Engineer: The target is a Marinomonas protein of the group comprising ribosomal protein S18 acetylase RimI and related acetyltransferases.

Target sequence: MNIRTLQPSDMEAASAVCLAAFHHSVASSLPDEGIATFRNIAMPESFRERMAKDTVMLVAEVENKVVGVAELRDGCHVSMLFVSPDQQKQGIGKALFNGLLQQVRSNKITVSASLSSVPAYQKYGFGISGNVGQIAGLIFQPMEMTIF

Starting binder: MKLSFEERKARLIRDVDRLDKEGGEISLDDGLHAFVDYETLKVLFSEEEWEEIMKEYRKQQENQ

Modelled complex:
Amino acid sequence: MNIRTLQPSDMEAASAVCLAAFHHSVASSLPDEGIATFRNIAMPESFRERMAKDTVMLVAEVENKVVGVAELRDGCHVSMLFVSPDQQKQGIGKALFNGLLQQVRSNKITVSASLSSVPAYQKYGFGISGNVGQIAGLIFQPMEMTIF
Amino acid sequence: MKLSFEERKARLIRDVDRLDKEGGEISLDDGLHAFVDYETLKVLFSEEEWEEIMKEYRKQQENQ
């Protein structure tokens, strides 16, 4: 497995991984509005737009196939973290998360976690930082951790 | 004596590796999902639409 910077040539594969993982683990718990919102976030053009901003973008690669995607916004906010459903429990999510941590620039790290992922983030040191909320149909748990 | 930010970050990364190894066979670590970044969402909407969305979200955070 190889963790590397997302390149423009990866955008279609990254989109496919995020959509597959989202539909496998998250979509059934969201209203149709949230599914449509995430589809827009995961479009290849949306990756291109985020690449032009302060977004660290990583992919996980196994045998020349993109199997995971992660993003860190503004050096402090985990904004995307998805692993292909057929590659889970291989340590890919951890490897992506560690890759993002190397790029962090703040003592406080935040995430807006899907409800199903909350226990995984708690395992890595995140705590609940607000009420479960909904924005544009995306239902999530705000979480944060401090480096100290 | 205090550690640099980079040293504290390196400690966190080592702690993540330790916690993952101690977690046993059943794990949600490959199921980590983060999908809301306000700036990413904001560009999907007009300014007026976004203001209404955020007004509703702030109400949700107040009405625990």
């Amino acid at each position: 497995m190889n963790i590397r910077t997302l390149q423009p040539s990866d955008m279609e594969a990254a989109s496919a991984v995020c959509l597959a993982a989202f539909h496998h683990s998250v979509a059934s718990s969201l209203p149709d509005e949230g599914i449509a919102t995430f589809r827009n976030i995961a479009m290849p053009e949306s990756f291109r737009e985020r690449m032009a901003k302060d977004t660290v973008m990583l992919v996980a690669e196994v045998e020349n196939k993109v199997v995971g995607v992660a993003e860190l916004r503004d050096g402090c906010h985990v904004s995307m973290l998805f692993v292909s459903p057929d590659q889970q429990k291989q340590g890919i999510g951890k490897a992506l998360f560690n890759g993002l941590l190397q790029q962090v620039r703040s003592n406080k790290i935040t995430v807006s976690a899907s409800l199903s992922s909350v226990p995984a983030y708690q395992k890595y040191g995140f705590g609940i930082s607000g009420n479960v909320g909904q924005i544009a149909g995306l239902i999530f748990q705000p979480m944060e951790m401090t480096i100290f | 004596m205090k550690l640099s930010f980079e040293e504290r970050k390196a400690r966190l990364i080592r702690d993540v590796d330790r916690l993952d190894k101690e977690g046993g066979e059943i794990s949600l670590d490959d199921g980590l999902h983060a999908f809301v970044d306000y700036e990413t969402l904001k560009v999907l909407f007009s300014e007026e639409e976004w203001e209404e969305i955020m007004k509703e979200y702030r109400k949700q955070q107040e009405n625990q």

Analyst: All structures and binding effects here are predicted by computation, not measured in a laboratory.

Engineer: What does Y57I do? In the binder's third helix, Tyr57 lies against target Gly133, Ile135 and Phe140.

Analyst: Predicted affinity falls, so the starting design stays as the template. The mutant has no reliable placement; isoleucine may be too short to cover that patch.

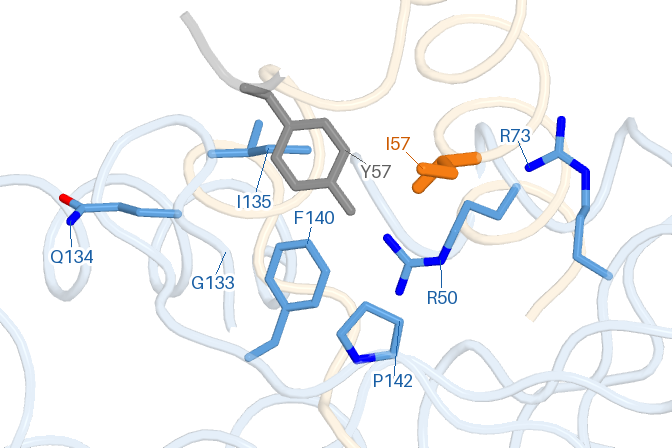
Y57I overlaid on the earlier pose near target Gly133, Ile135 and Phe140, with the old side chain gray, the new orange and target residues blue. Each close-up shows one of several predicted models, with close polar atoms joined by dashes; the text goes by what most predictions agree on, which may be fewer bonds.

Engineer: And V36F? Val36, in the binder's central loop, touches target Ser112, Leu138 and Phe140, and its backbone hydrogen-bonds to target His77.

Analyst: This is a better predicted binder and becomes the template. Phe36 keeps those contacts and adds a backbone hydrogen bond with target Ser79. The ring probably fills the largely hydrophobic site more fully.

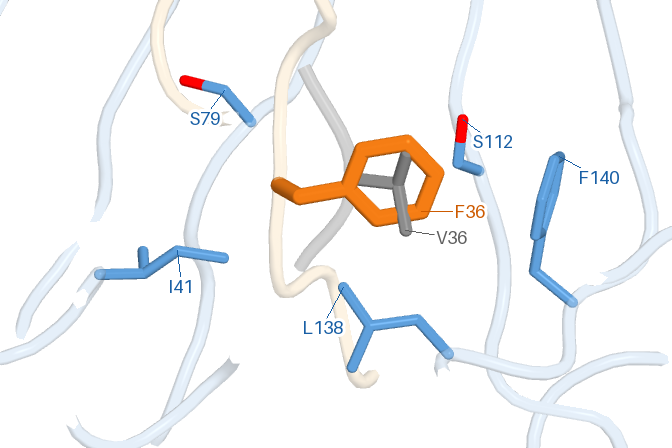
V36F with target Ser79, Ser112, Leu138 and Phe140.

Engineer: What about R8V, D20H, T40S and Q61H together? On the target, Arg8 contacts Asn107 and Phe148, Asp20 pairs with Lys94, Thr40 touches Ile41 and Arg50, and Gln61 hydrogen-bonds to Asn131's backbone.

Analyst: Predicted affinity is far lower, and the binding geometry is uncertain. Losing polar anchors may matter, but no single mutation can be blamed.

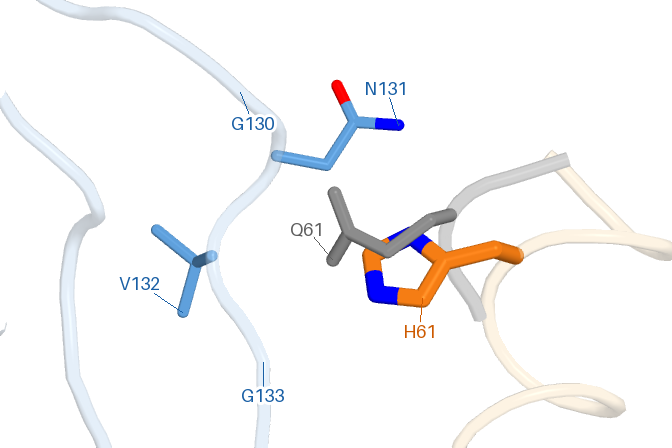
Q61H near target Asn131 and Val132.

Engineer: How does L28R fare? Leu28, in the loop, rests on target Tyr124.

Analyst: The modelled interaction gets stronger, making this the template. Arg28 sits against target Lys123, a like charge, which hardly explains the gain. Loop rearrangement might: binder Ser27 and Asp29 now reach target Lys89 and Lys94, respectively.

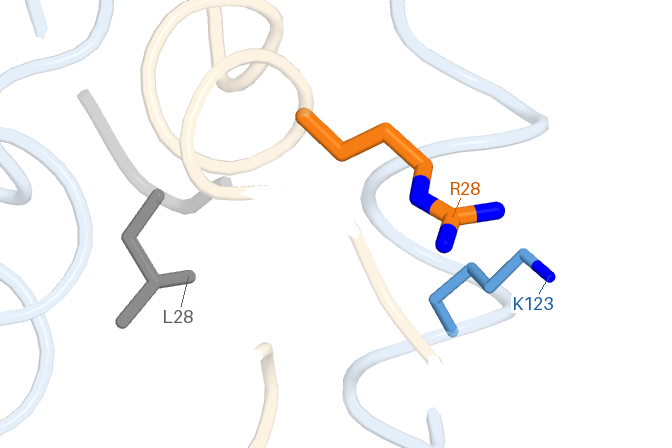
L28R beside target Lys123, with the old binder overlaid on the new pose.

Engineer: And G31L, where the loop's glycine just grazes target Ser117 and Ala120?

Analyst: It is predicted to impair binding severely, and no dependable pose emerges. The loop may need glycine's small size or backbone flexibility.

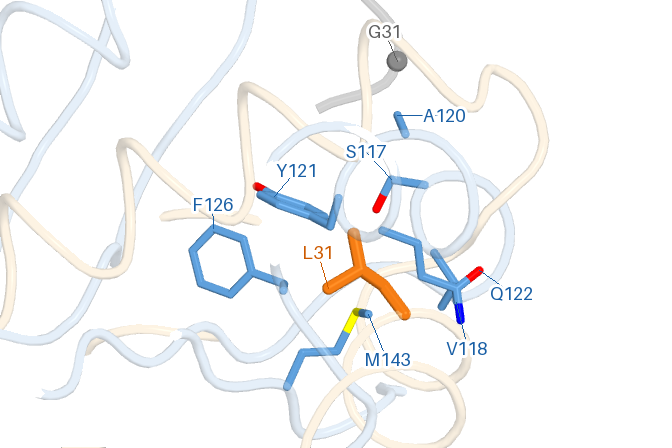
G31L overlaid on the earlier pose near target Ser117, Ala120 and Tyr121.

Engineer: Leu12, in the first helix, nestles against target Leu101, Met145 and Ile147. What happens with L12M?

Analyst: Predicted affinity falls sharply, with no clear docking arrangement. Methionine is also hydrophobic, so leucine's branched shape may be what fits.

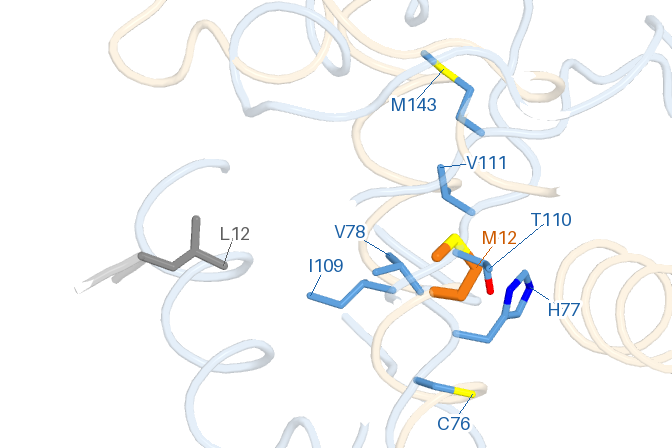
L12M overlaid on the earlier pose near target Val78, Ile109 and Val111.

Engineer: Consider F5Q, I13P, G31A and L41I. On the target, Phe5 covers Val104 through Asn107 and Ile147; Ile13 meets Asn98, Leu101 and Gln102; Gly31 skims Ser117 and Ala120; and Leu41 touches Ile41, Ile135 and Leu138.

Analyst: This is a much poorer predicted binder that cannot be placed with confidence. Proline could disrupt the first helix and glutamine sacrifices aromatic packing, though the effects are inseparable.

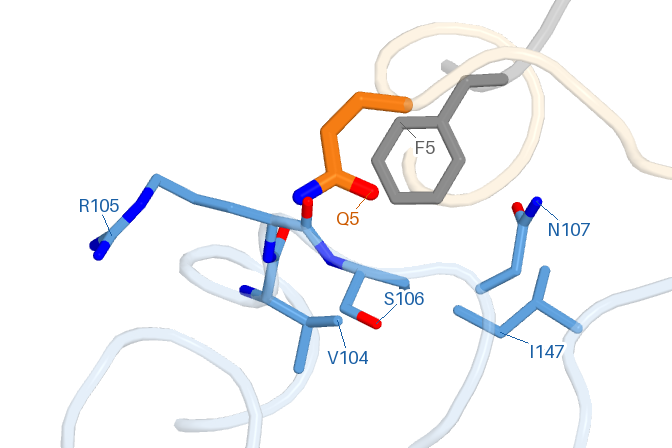
F5Q overlaid on the earlier pose near target Val104, Asn107 and Ile147.

Engineer: What of K9V, V16I, D17E and F35I? In the first helix, Lys9 hydrogen-bonds to the backbone of target Gln102 and Val104, Val16 touches target Lys94, Phe97, Asn98 and Tyr124, and Asp17's backbone bonds to Lys94. Loop residue Phe35 contacts target Phe38, Phe82, Ser114, Leu138 and Phe140.

Analyst: Predicted affinity rises, and all four enter the template. Val9 meets target Leu101 and Ile147, while Ile16 keeps most of valine's contacts. Glu17 forms a salt bridge with target Lys94 and a hydrogen bond with Asn98. Ile35 gains a backbone bond with target Ser112. Hydrophobic fit and charge pairing may both help, but none earns individual credit.

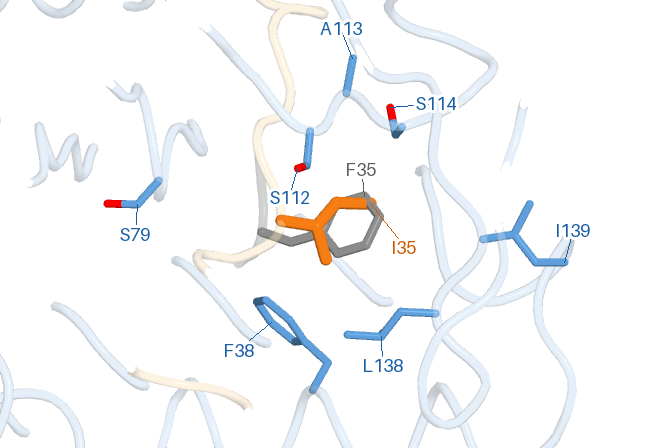
F35I with target Phe38, Ser112, Ser114 and Leu138.

Engineer: Loop residue Glu25 forms a salt bridge with target Lys123. What does E25A do?

Analyst: The modelled interaction gets much weaker. Ala25 still touches the lysine but cannot balance its charge, which is the likely cost.

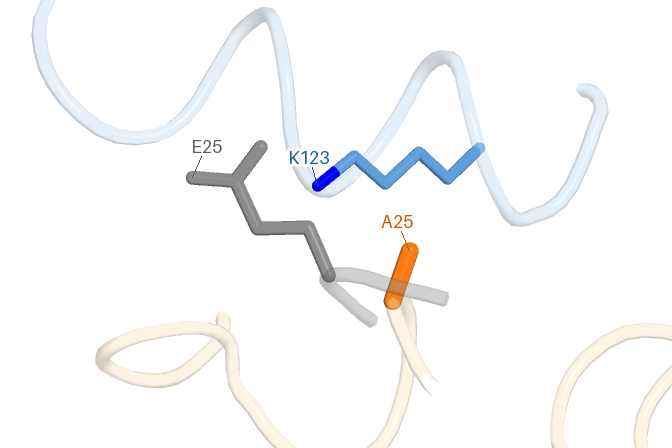
E25A beside target Lys123.

Engineer: And L32A? Leu32 sits in the loop among target Leu81, Ala120, Tyr121 and Tyr124.

Analyst: Predicted affinity is far lower. Ala32 reaches only Tyr121, probably leaving a hydrophobic pocket underfilled.

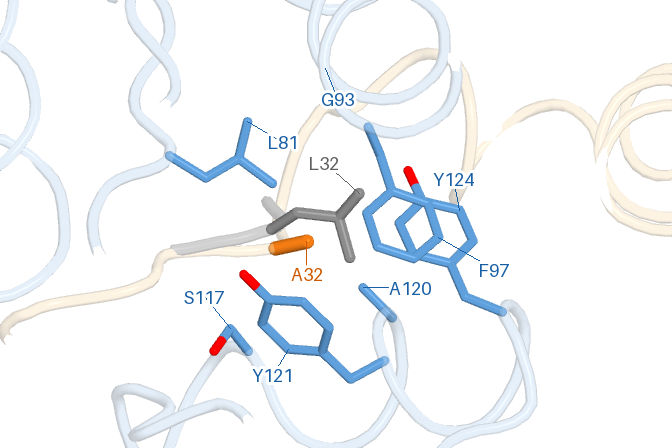
L32A with target Leu81, Ala120, Tyr121 and Tyr124.

Engineer: What about I53K, in the third helix, where isoleucine only brushes target Ile135 and Ala136?

Analyst: Predicted affinity is essentially unchanged, so the template stays. The new lysine pairs with target Glu33 and touches Ala136, but binder Glu39 loses its salt bridge to the target's own Lys53. These changes may cancel.

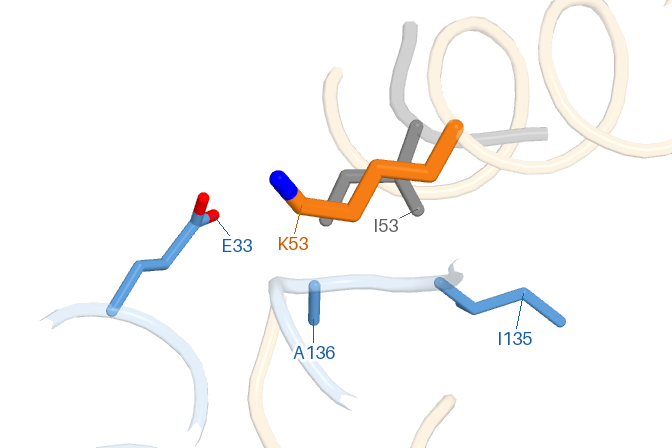
I53K with target Glu33, Ile135 and Ala136.

Engineer: Binder His33 lies against target Val26 and Phe82, while its backbone hydrogen-bonds to Ser114, Ser117 and Tyr121. How does H33Y compare?

Analyst: It is a far poorer predicted binder. Tyr33 keeps most contacts and adds a hydrogen bond to target Ser25, but loses the Tyr121 bond. The larger ring may strain the loop, though the contacts hardly explain so large a drop.

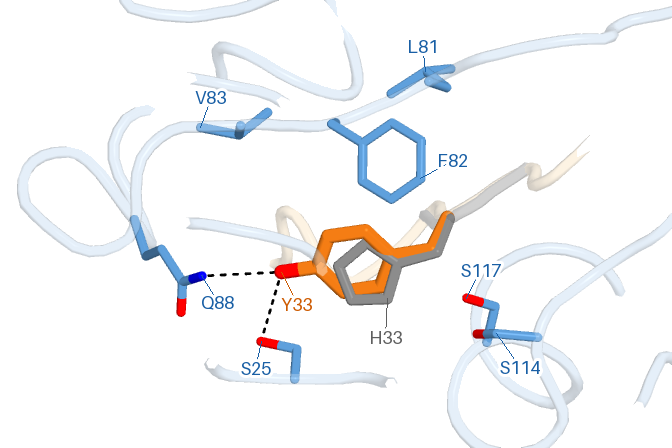
H33Y with target Ser25, Phe82, Ser114 and Ser117.

Engineer: And L32K, replacing the leucine between target Leu81, Ala120, Tyr121 and Tyr124?

Analyst: Predicted affinity falls steeply, and the pose is unresolved. Burying a charge is probably costly. Together with alanine, this suggests the pocket needs nonpolar bulk.

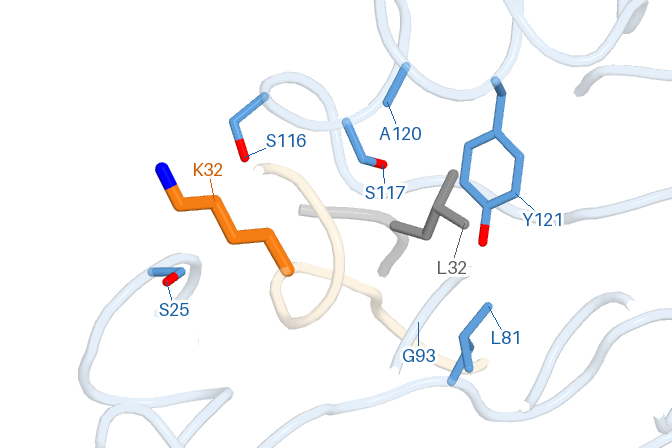
L32K overlaid on the earlier pose near target Leu81, Ala120 and Tyr121.

Engineer: What does H33L do at the histidine beside target Val26 and Phe82?

Analyst: It is predicted to impair binding greatly. Leu33 has backbone bonds with target Leu81 and Ser114, but loses the packing and the Ser117 and Tyr121 bonds. Given tyrosine's result, histidine's compact, polar ring seems particularly suitable.

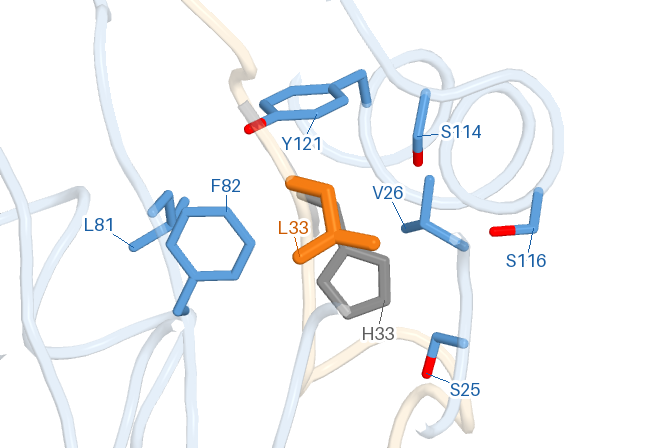
H33L with target Val26, Leu81, Phe82 and Ser114.

Engineer: How about E17D, I35F, F36V and Y38K? On the target, Glu17 binds Lys94 and Asn98, Ile35 and Phe36 flank Leu138 and make backbone bonds with Ser112 and Ser79 respectively, and Tyr38 touches Ile135.

Analyst: The modelled interaction gets weaker. Asp17 and Lys38 keep their predecessors' partners, but those two backbone bonds disappear. Undoing the earlier V36F gain plausibly contributes, although it is not isolated here.

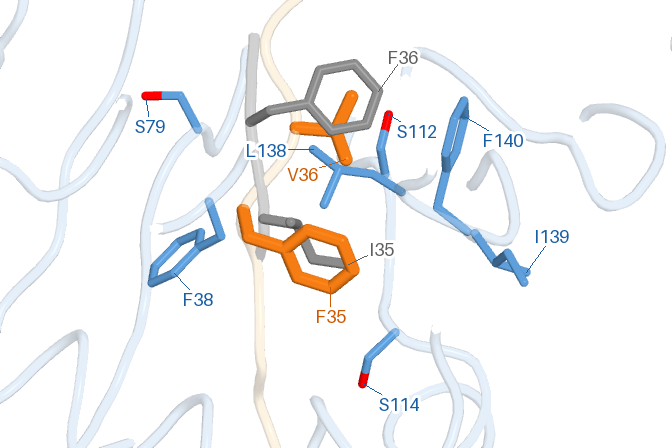
I35F and F36V with target Phe38, Ser79, Ser112 and Leu138.

Engineer: And K42Q with V43S, in the second helix? Lys42 has no consistent target contact, and Val43 only grazes target Glu49.

Analyst: Predicted affinity is higher, and both join the template. Gln42 still lacks a stable partner and Ser43 just skims Glu49, so the contacts do not explain the gain.

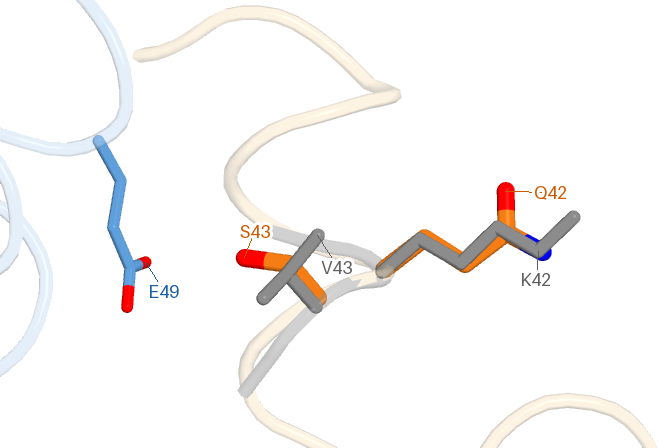
K42Q and V43S near target Glu49.

Engineer: Which design is best overall?

Analyst: That one, carrying K9V, V16I, D17E, L28R, F35I, V36F, K42Q and V43S. Its interface is confidently modelled, and its predicted affinity is far higher than the starting design's.

Final binder: MKLSFEERVARLIRDIERLDKEGGEISRDDGLHAIFDYETLQSLFSEEEWEEIMKEYRKQQENQ

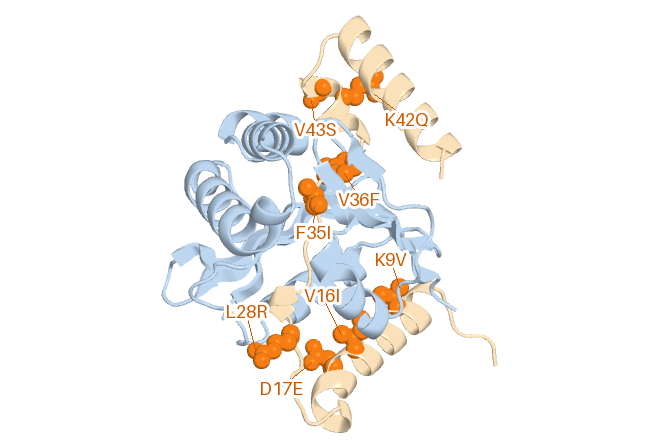
The final complex, with the target pale blue, the binder pale orange and side chains differing from the start as orange spheres.

Engineer: What does this target want from a binder?

Analyst: The predictions favor a closely fitted central loop: glycine at binder position 31, nonpolar bulk at Leu32, histidine at 33 and an aromatic ring at 36, with Ile35 and Phe36 making backbone bonds to target strands. They also favor Leu12 against target Leu101, Met145 and Ile147, Tyr57 over target Ile135 and Phe140, and an acid at 25 for target Lys123.

Hydrophobic residues at binder positions 5, 9, 13 and 16, and an acid at 17 facing target Lys94, fit the best model but were changed only in groups. The predictions argue against bulk at 31, a small or charged residue at 32, and assuming that similar chemistry, as in L12M, preserves the fit.